The target is the putative restriction endonuclease domain-containing protein from Planktothrix serta.

Target sequence: MADMKADIEVLDIYYYPDVIVTCDPRDREFQYFKRYPKLIIEVISPGTEGFDRGKKFEDYRHLDTLKEYVLIAQDRSSVECFRKNSEGLWVLYPYSSGQEIYLESLDFRCSINDIYEDVEFQVTT

Starting minibinder sequence: RPRRFVEVDLGGGVTVASPNEAIYEAYRTGSRAAIRRLTRSELIAYNIFVRLVPQLAEQVRRARRQ

Modelled complex:
């Protein structure tokens, strides 16, 4: 499969993040994967939230260049940014309706309303 | 089998990418029809992708002027 991957070389694992941002010029040499991402965004699929928060996030933390891991809900207006601080600890910054997200690693700002533009939610019970 | 993905090289070592073919088509064309065909998760990813690119591009341009 020739898709854009996040390569976690030390674990011999690939993931397919919904959005990947790299600021490392070494990643220009790779056609189908990035090895040095700064930020990863995952839109939570039904049934995968536990994995995205647990094992997948644990694996991504092996990437020394990674500064932010962003989880976006698809069933409600919720964005959670896990940001690596100067001590190497991952701190949660939650955002919900009416707020503006800030992705510090990229100096990027976006309203929650814009992220969910034209998105229709379905209630699951 | 070959798959298409979107990869935007903004200069200054900065790249934004997504492995989704439907997002690639929506981004490249700007077509409302292509955007309407996105699934919910794809539309969310698309919405943030199209806002990431111009903001990061602007930052790269500003750094070059200063």
């Amino acid at each position: 499969m020739a898709d854009m991957k996040a390569d976690i070389e030390v674990l011999d694992i690939y993931y397919y993040p919904d959005v990947i941002v790299t600021c490392d010029p070494r990643d220009r040499e790779f056609q189908y994967f990035k090895r040095y991402p700064k930020l990863i965004i995952e839109v939570i699929s039904p049934g995968t939230e536990g994995f995205d928060r647990g094992k997948k996030f644990e694996d991504y933390r092996h990437l020394d260049t990674l500064k932010e891991y962003v989880l976006i809900a698809q069933d409600r207006s919720s964005v959670e940014c896990f940001r690596k601080n100067s001590e190497g600890l991952w701190v949660l910054y939650p955002y919900s309706s009416g707020q503006e997200i800030y992705l510090e690693s990229l100096d990027f700002r976006c309203s929650i309303n814009d992220i969910y533009e034209d998105v229709e939610f379905q209630v699951t019970t | 089998r070959p798959r298409r993905f979107v990869e935007v090289d903004l200069g200054g070592g900065v790249t934004v990418a997504s492995p989704n073919e439907a997002i690639y088509e929506a981004y490249r064309t700007g077509s409302r029809a292509a955007i309407r065909r996105l699934t919910r998760s794809e539309l969310i990813a698309y919405n943030i992708f199209v806002r990431l690119v111009p903001q990061l591009a602007e930052q790269v341009r500003r750094a070059r002027r200063q």

Every structure and binding outcome described here comes from a computed prediction, and none from a measurement.

## Candidate 1: S18R

S18R likely disfavors complex formation relative to the starting design, which remains the baseline. In a binder loop, S18 hydrogen-bonds to the backbone of target D18. Arginine loses that bond and only grazes the aspartate despite its opposite charge, suggesting that a short polar side chain fits better.

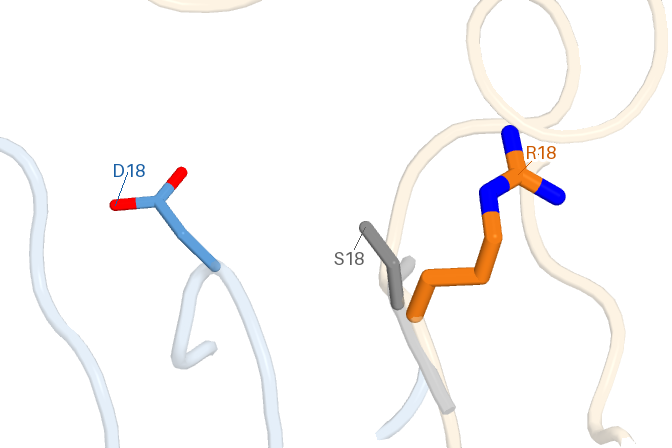
S18R beside target D18, with the old side chain in gray, the new one in orange and the target in blue. Dashes in these pictures mark polar contacts in a single prediction; the text counts only contacts that most of the models share.

## Candidate 2: A17E, R40K, I44M

With A17E, R40K and I44M applied, predicted binding is reduced, and the edits are dropped. In binder strand 2, E17 trades contact with target M4 for contact with I20 and a salt bridge to K34. In helix 3, K40 and M44 retain their predecessors' partners. The new salt bridge is evidently not enough, but no single edit can be blamed.

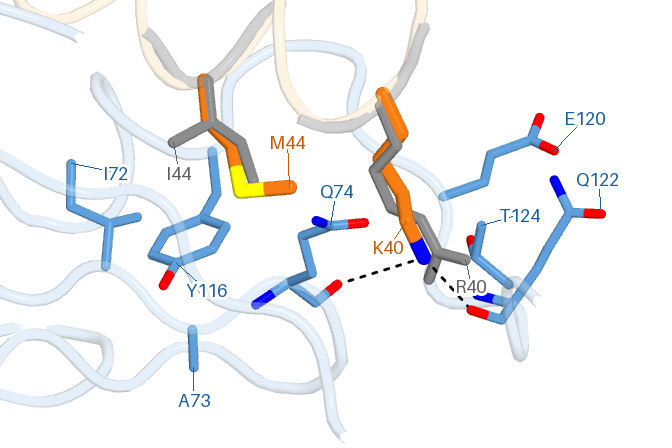
I44M and R40K near target I72, Q74 and Y116.

## Candidate 3: A17I

Consider A17I, which tends to leave modelled binding alone and is not retained. Isoleucine keeps the strand's backbone hydrogen bond to target I20 and its contact with M4, while also resting against target I20 and K34. There appears to be room for a branched hydrophobic side chain, but little to gain from one.

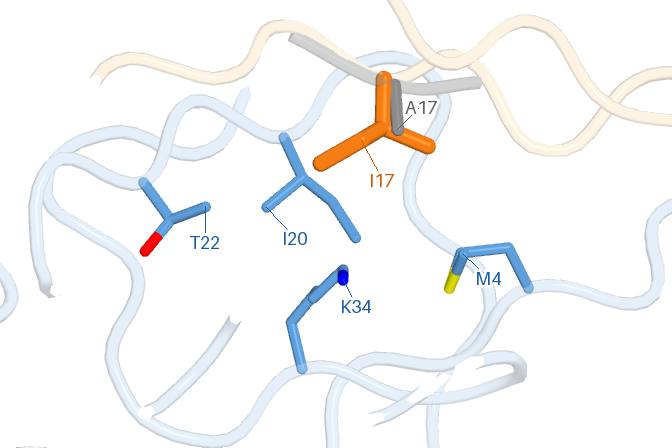
A17I among target M4, I20, T22 and K34.

## Candidate 4: L52Y

For the binder carrying L52Y, predicted association is strongly disfavored relative to the baseline, which stands. L52 in binder helix 3 lies against target F108, and tyrosine additionally reaches target V21, L39 and L106. More contact is no guarantee of a better fit: this hydrophobic patch may accommodate the bulky ring or its polar hydroxyl poorly.

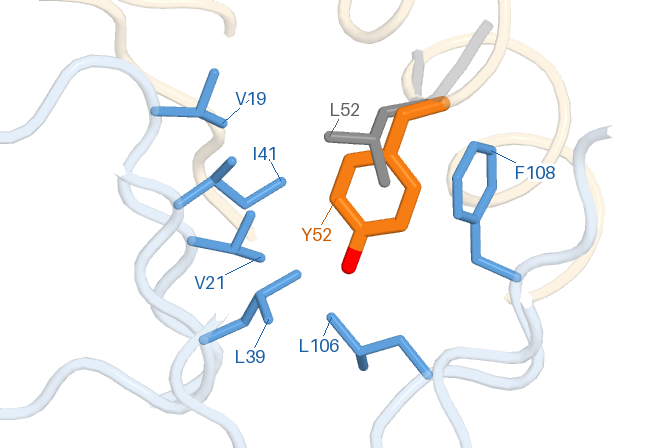
L52Y with target V21, L39, L106 and F108.

## Candidate 5: F5L, T15V, P19E

There is reason to expect that F5L, T15V and P19E together make binding neither stronger nor weaker, so the baseline holds. Binder loop residue 5 leaves target M4, keeps Y32, and gains K5, F33, K34 and a backbone bond to Q31. Binder V15 preserves the strand's backbone bond to target T22. Binder E19 keeps target Y16 and gains K5, but loses M4 and P17 and sits near the like-charged D18. Gains and losses may cancel.

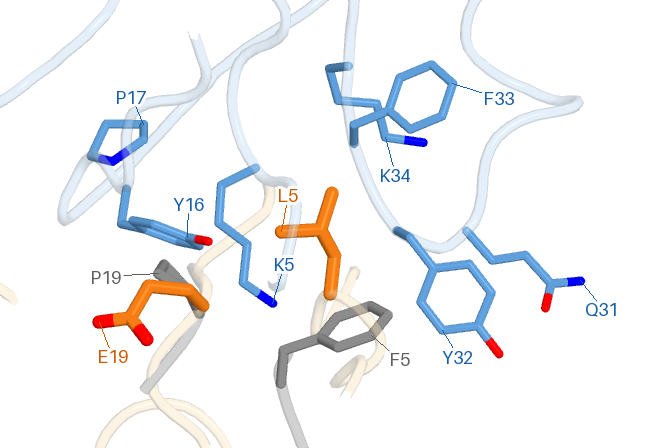
F5L and P19E near target K5, Y16, Y32 and K34, with the old binder laid onto the new pose.

## Candidate 6: S41Y

In the complex, S41Y is predicted to be an affinity-neutral change and is not adopted. Serine in binder helix 3 touches target V43. Tyrosine keeps that contact, extends to target Q74 and hydrogen-bonds to target D18. The contacts do not explain why these additions bring no benefit.

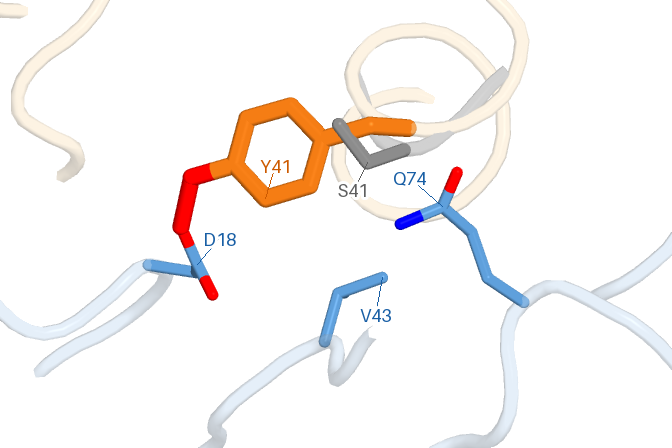
S41Y beside target D18, V43 and Q74.

## Candidate 7: A17I, I48L, R51K

Combining A17I, I48L and R51K likely disfavors complex formation in the model, and the baseline stays. Binder I17 repeats the contacts it makes alone, where it is neutral, so suspicion falls on helix 3. There, L48 keeps target I41 and F108 and adds I115, while K51 keeps the salt bridge to target D114 but loses the one to E117. Either altered branching or lysine's shorter reach could matter.

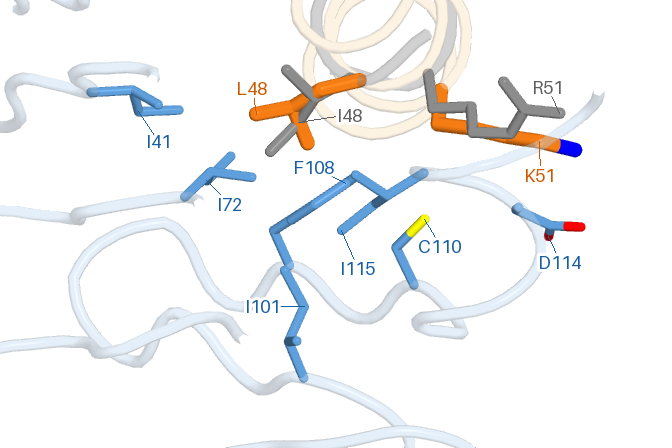
R51K and I48L with target I41, F108, D114 and I115.

## Candidate 8: P19S

With P19S applied, binding is expected to be enhanced, and this design becomes the baseline. The proline, in the loop after binder strand 2, lies against target M4, Y16, P17 and D18. Serine hydrogen-bonds to the backbone of target Y16 and P17 and adds a main-chain bond to P17. Its hydroxyl and backbone NH, both absent from proline, plausibly account for the gain.

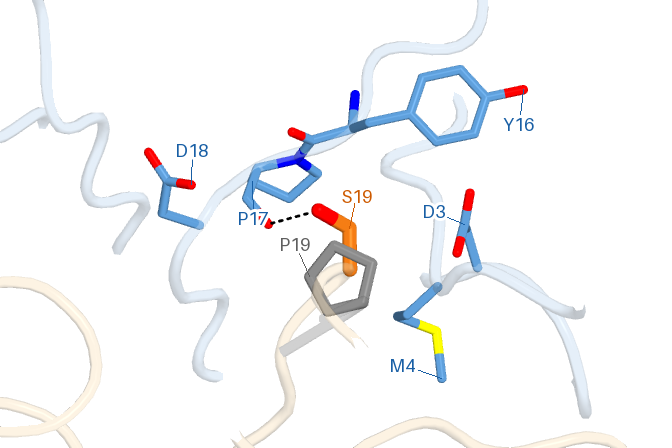
P19S alongside target M4, Y16, P17 and D18.

## Candidate 9: G13N

Consider G13N, which tends to leave predicted binding unchanged and is not carried forward. The binder's loop glycine only skims target residues T22 through P25, whereas asparagine settles against P25. This added contact appears to contribute little.

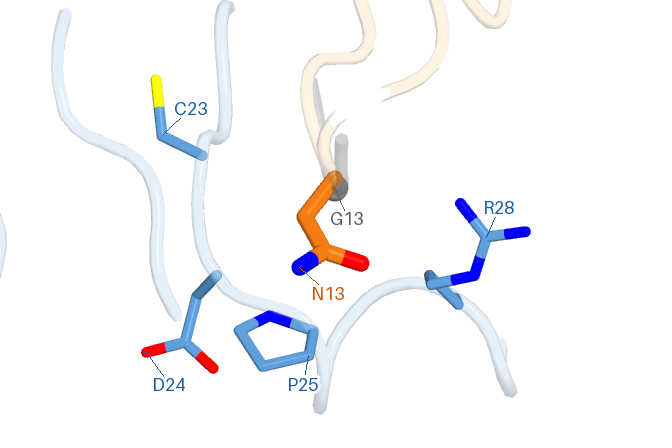
G13N near target C23, D24, P25 and R28.

## Candidate 10: E21L, I48V, L52N

For the binder carrying E21L, I48V and L52N, computed association is disfavored, and the baseline is kept. In helix 1, L21 loses the glutamate's contact with target M1. In helix 3, V48 touches target I115 in place of I41 and F108, and N52 sets a polar amide against F108. Poorer coverage of the hydrophobic patch is a plausible cause, although the edits are not separated.

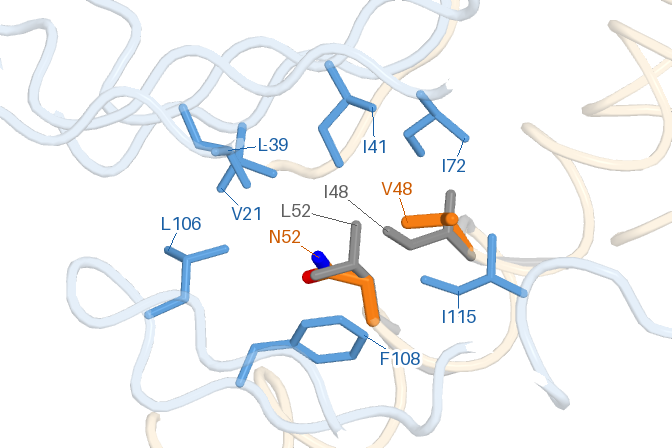
I48V and N52's edit, L52N, with target I41, F108 and I115.

## Candidate 11: G12L, T15R, N47R

There is reason to expect that G12L, T15R and N47R together make binding stronger, and all three join P19S in the baseline. In helix 3, N47 hydrogen-bonds to the backbone of target I115 and E117. Arginine keeps the E117 bond, lies along both residues and adds a salt bridge to target D118.

Binder R15 retains its backbone bond to target T22 and gains contact with T22 and R28, despite the nearby positive charges of target R28 and K34. Loop residue L12 just brushes target C23, where glycine has no stable contact. The gain belongs to the edits as a set.

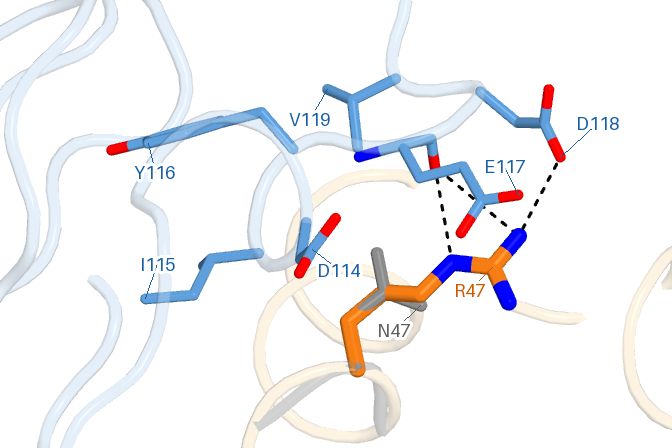
N47R beside target I115, E117 and D118.

## Candidate 12: R3H, L12F, R15M

The variant with R3H, L12F and R15M is predicted to lower affinity and is discarded. Binder H3 meets target A2 instead of grazing Y32, and F12 remains as marginal at target C23 as leucine. Binder M15 keeps target T22 and R28, adds D27 and removes the like-charge pairing, while binder D9 gains a salt bridge to R28. These seemingly helpful contacts do not explain the loss.

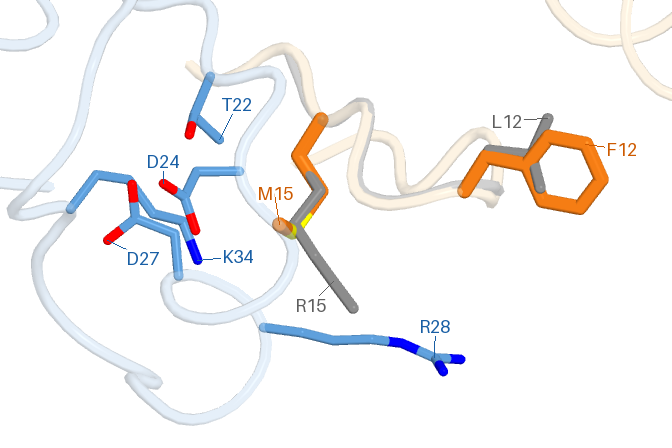
R15M and L12F near target T22, D27, R28 and K34.

## Candidate 13: R47L

R47L likely leaves modelled complex formation unaffected, so arginine stays. Leucine still lies against target I115 and E117, but gives up the hydrogen bond to the E117 backbone and the salt bridge to D118. Those polar links therefore seem dispensable, and any contribution from binder position 47 may come from the nonpolar stretch that both side chains offer.

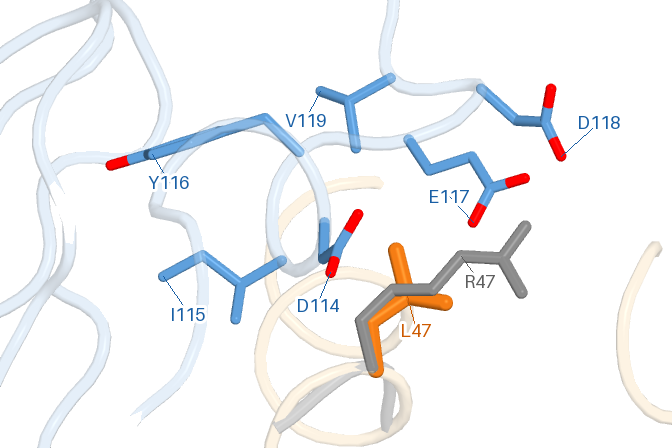
R47L with target I115, E117 and D118.

## Candidate 14: R3M

With R3M applied, binding is predicted to be maintained, and the baseline is unchanged. Near the binder's N-terminus, R3 has only a glancing contact with target Y32, and methionine finds no lasting partner. The position appears peripheral in this baseline.

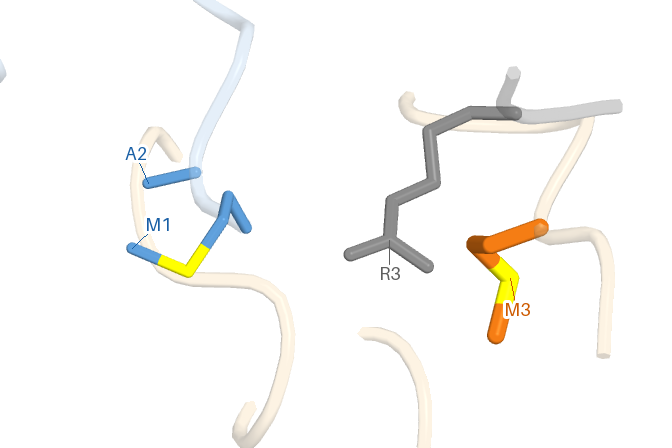
R3M with target M1 and A2.

## Candidate 15: L52I

Consider L52I, which tends to leave computed binding where it is and is not taken up. Isoleucine preserves the contact with target F108 and adds L106. Set against the tyrosine result, this suggests that the patch accepts either branching pattern in a medium-sized aliphatic side chain at binder position 52.

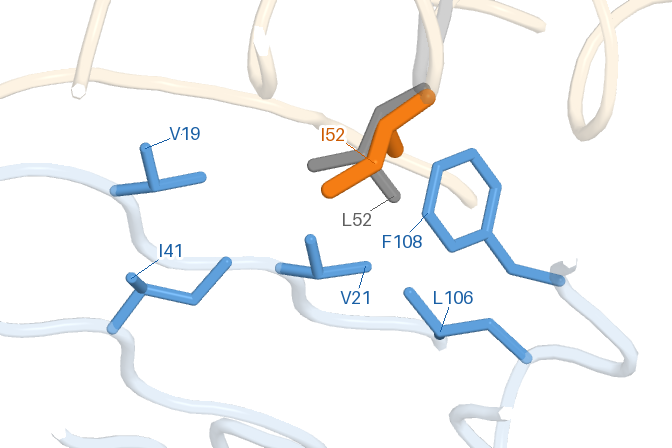
L52I among target V19, V21, I41, L106 and F108.

## Candidate 16: E21K

For the binder carrying E21K, predicted association is on par with the baseline, which keeps glutamate. E21 in binder helix 1 scarcely reaches target M1 and A2, while lysine makes fuller contact with M1. Tolerance of a charge reversal suggests that electrostatics matter little here.

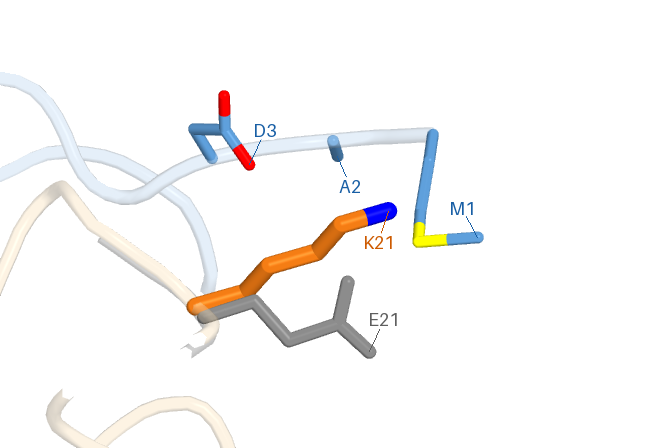
E21K near target M1, A2 and D3.

## Candidate 17: Q55R

There is reason to expect that Q55R neither strengthens nor weakens binding, and glutamine is retained. In binder helix 3, both side chains rest against target F108. Arginine exchanges a hydrogen bond to the backbone of target R109 for one to that of D107, with which it also forms a salt bridge. The two arrangements appear roughly equivalent.

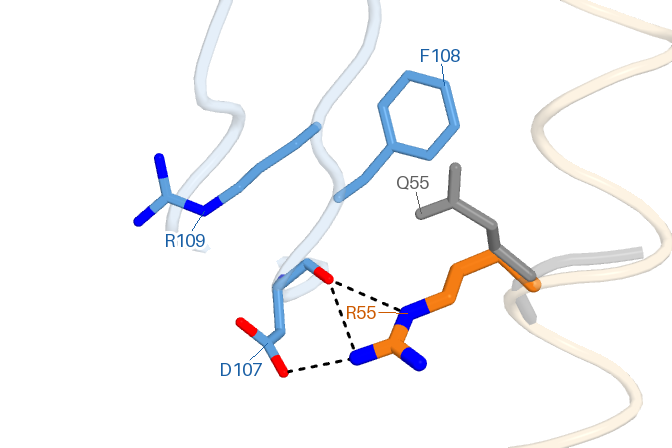
Q55R beside target D107, F108 and R109.

## Candidate 18: L52E

In the complex, L52E is predicted to reduce affinity sharply and is rejected. Glutamate still touches target F108 and adds C110, but brings a negative charge onto a hydrophobic surface close to target D114. The cost of shedding water, together with charge repulsion, probably explains the drop. Elsewhere, binder R15, L43 and I44 lose contact with target R28, D118 and I72, respectively.

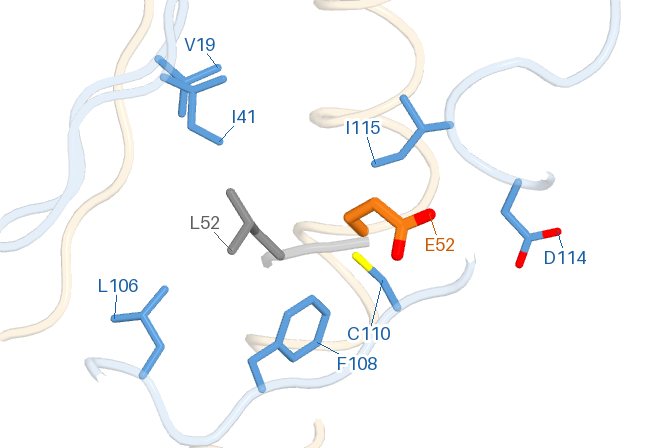
L52E with target F108, C110, D114 and I115.

## Final design and interface preferences

The best design overall is candidate 11, which carries G12L, T15R, P19S and N47R. It is predicted to bind better than the starting design, and its interface is modelled with confidence.

Final sequence: RPRRFVEVDLGLGVRVASSNEAIYEAYRTGSRAAIRRLTRSELIAYRIFVRLVPQLAEQVRRARRQ

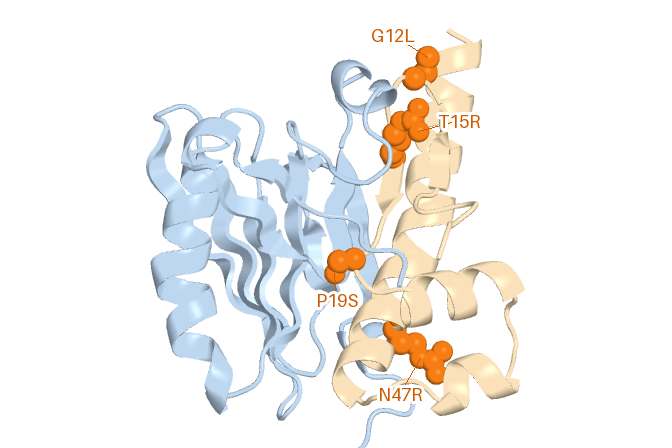
The final complex, with the target in pale blue, the binder in pale orange and side chains that differ from the start as orange spheres.

The predictions favor a binder that combines backbone pairing with a hydrophobic helix face. Binder positions 15 and 17 pair with target T22 and I20 through the main chain, and small polar residues at 18 and 19 extend the hydrogen bonding to the backbone of target Y16 through D18. Serine at 19 is the only edit that improves predicted binding on its own; L12, R15 and R47 are supported as a group.

On binder helix 3, the favored design places aliphatic side chains at 44, 48 and 52 against target I41, V43, I72, F108, I115 and Y116. Around them, binder R40 hydrogen-bonds to target Q74 and binder R51 pairs with target D114. Position 47 accepts arginine or leucine, 52 leucine or isoleucine, and 55 glutamine or arginine.

The predictions argue most strongly against tyrosine or glutamate at binder position 52, and also against arginine at 18. Extra contacts at binder positions 13, 17 and 41 bring no predicted gain by themselves.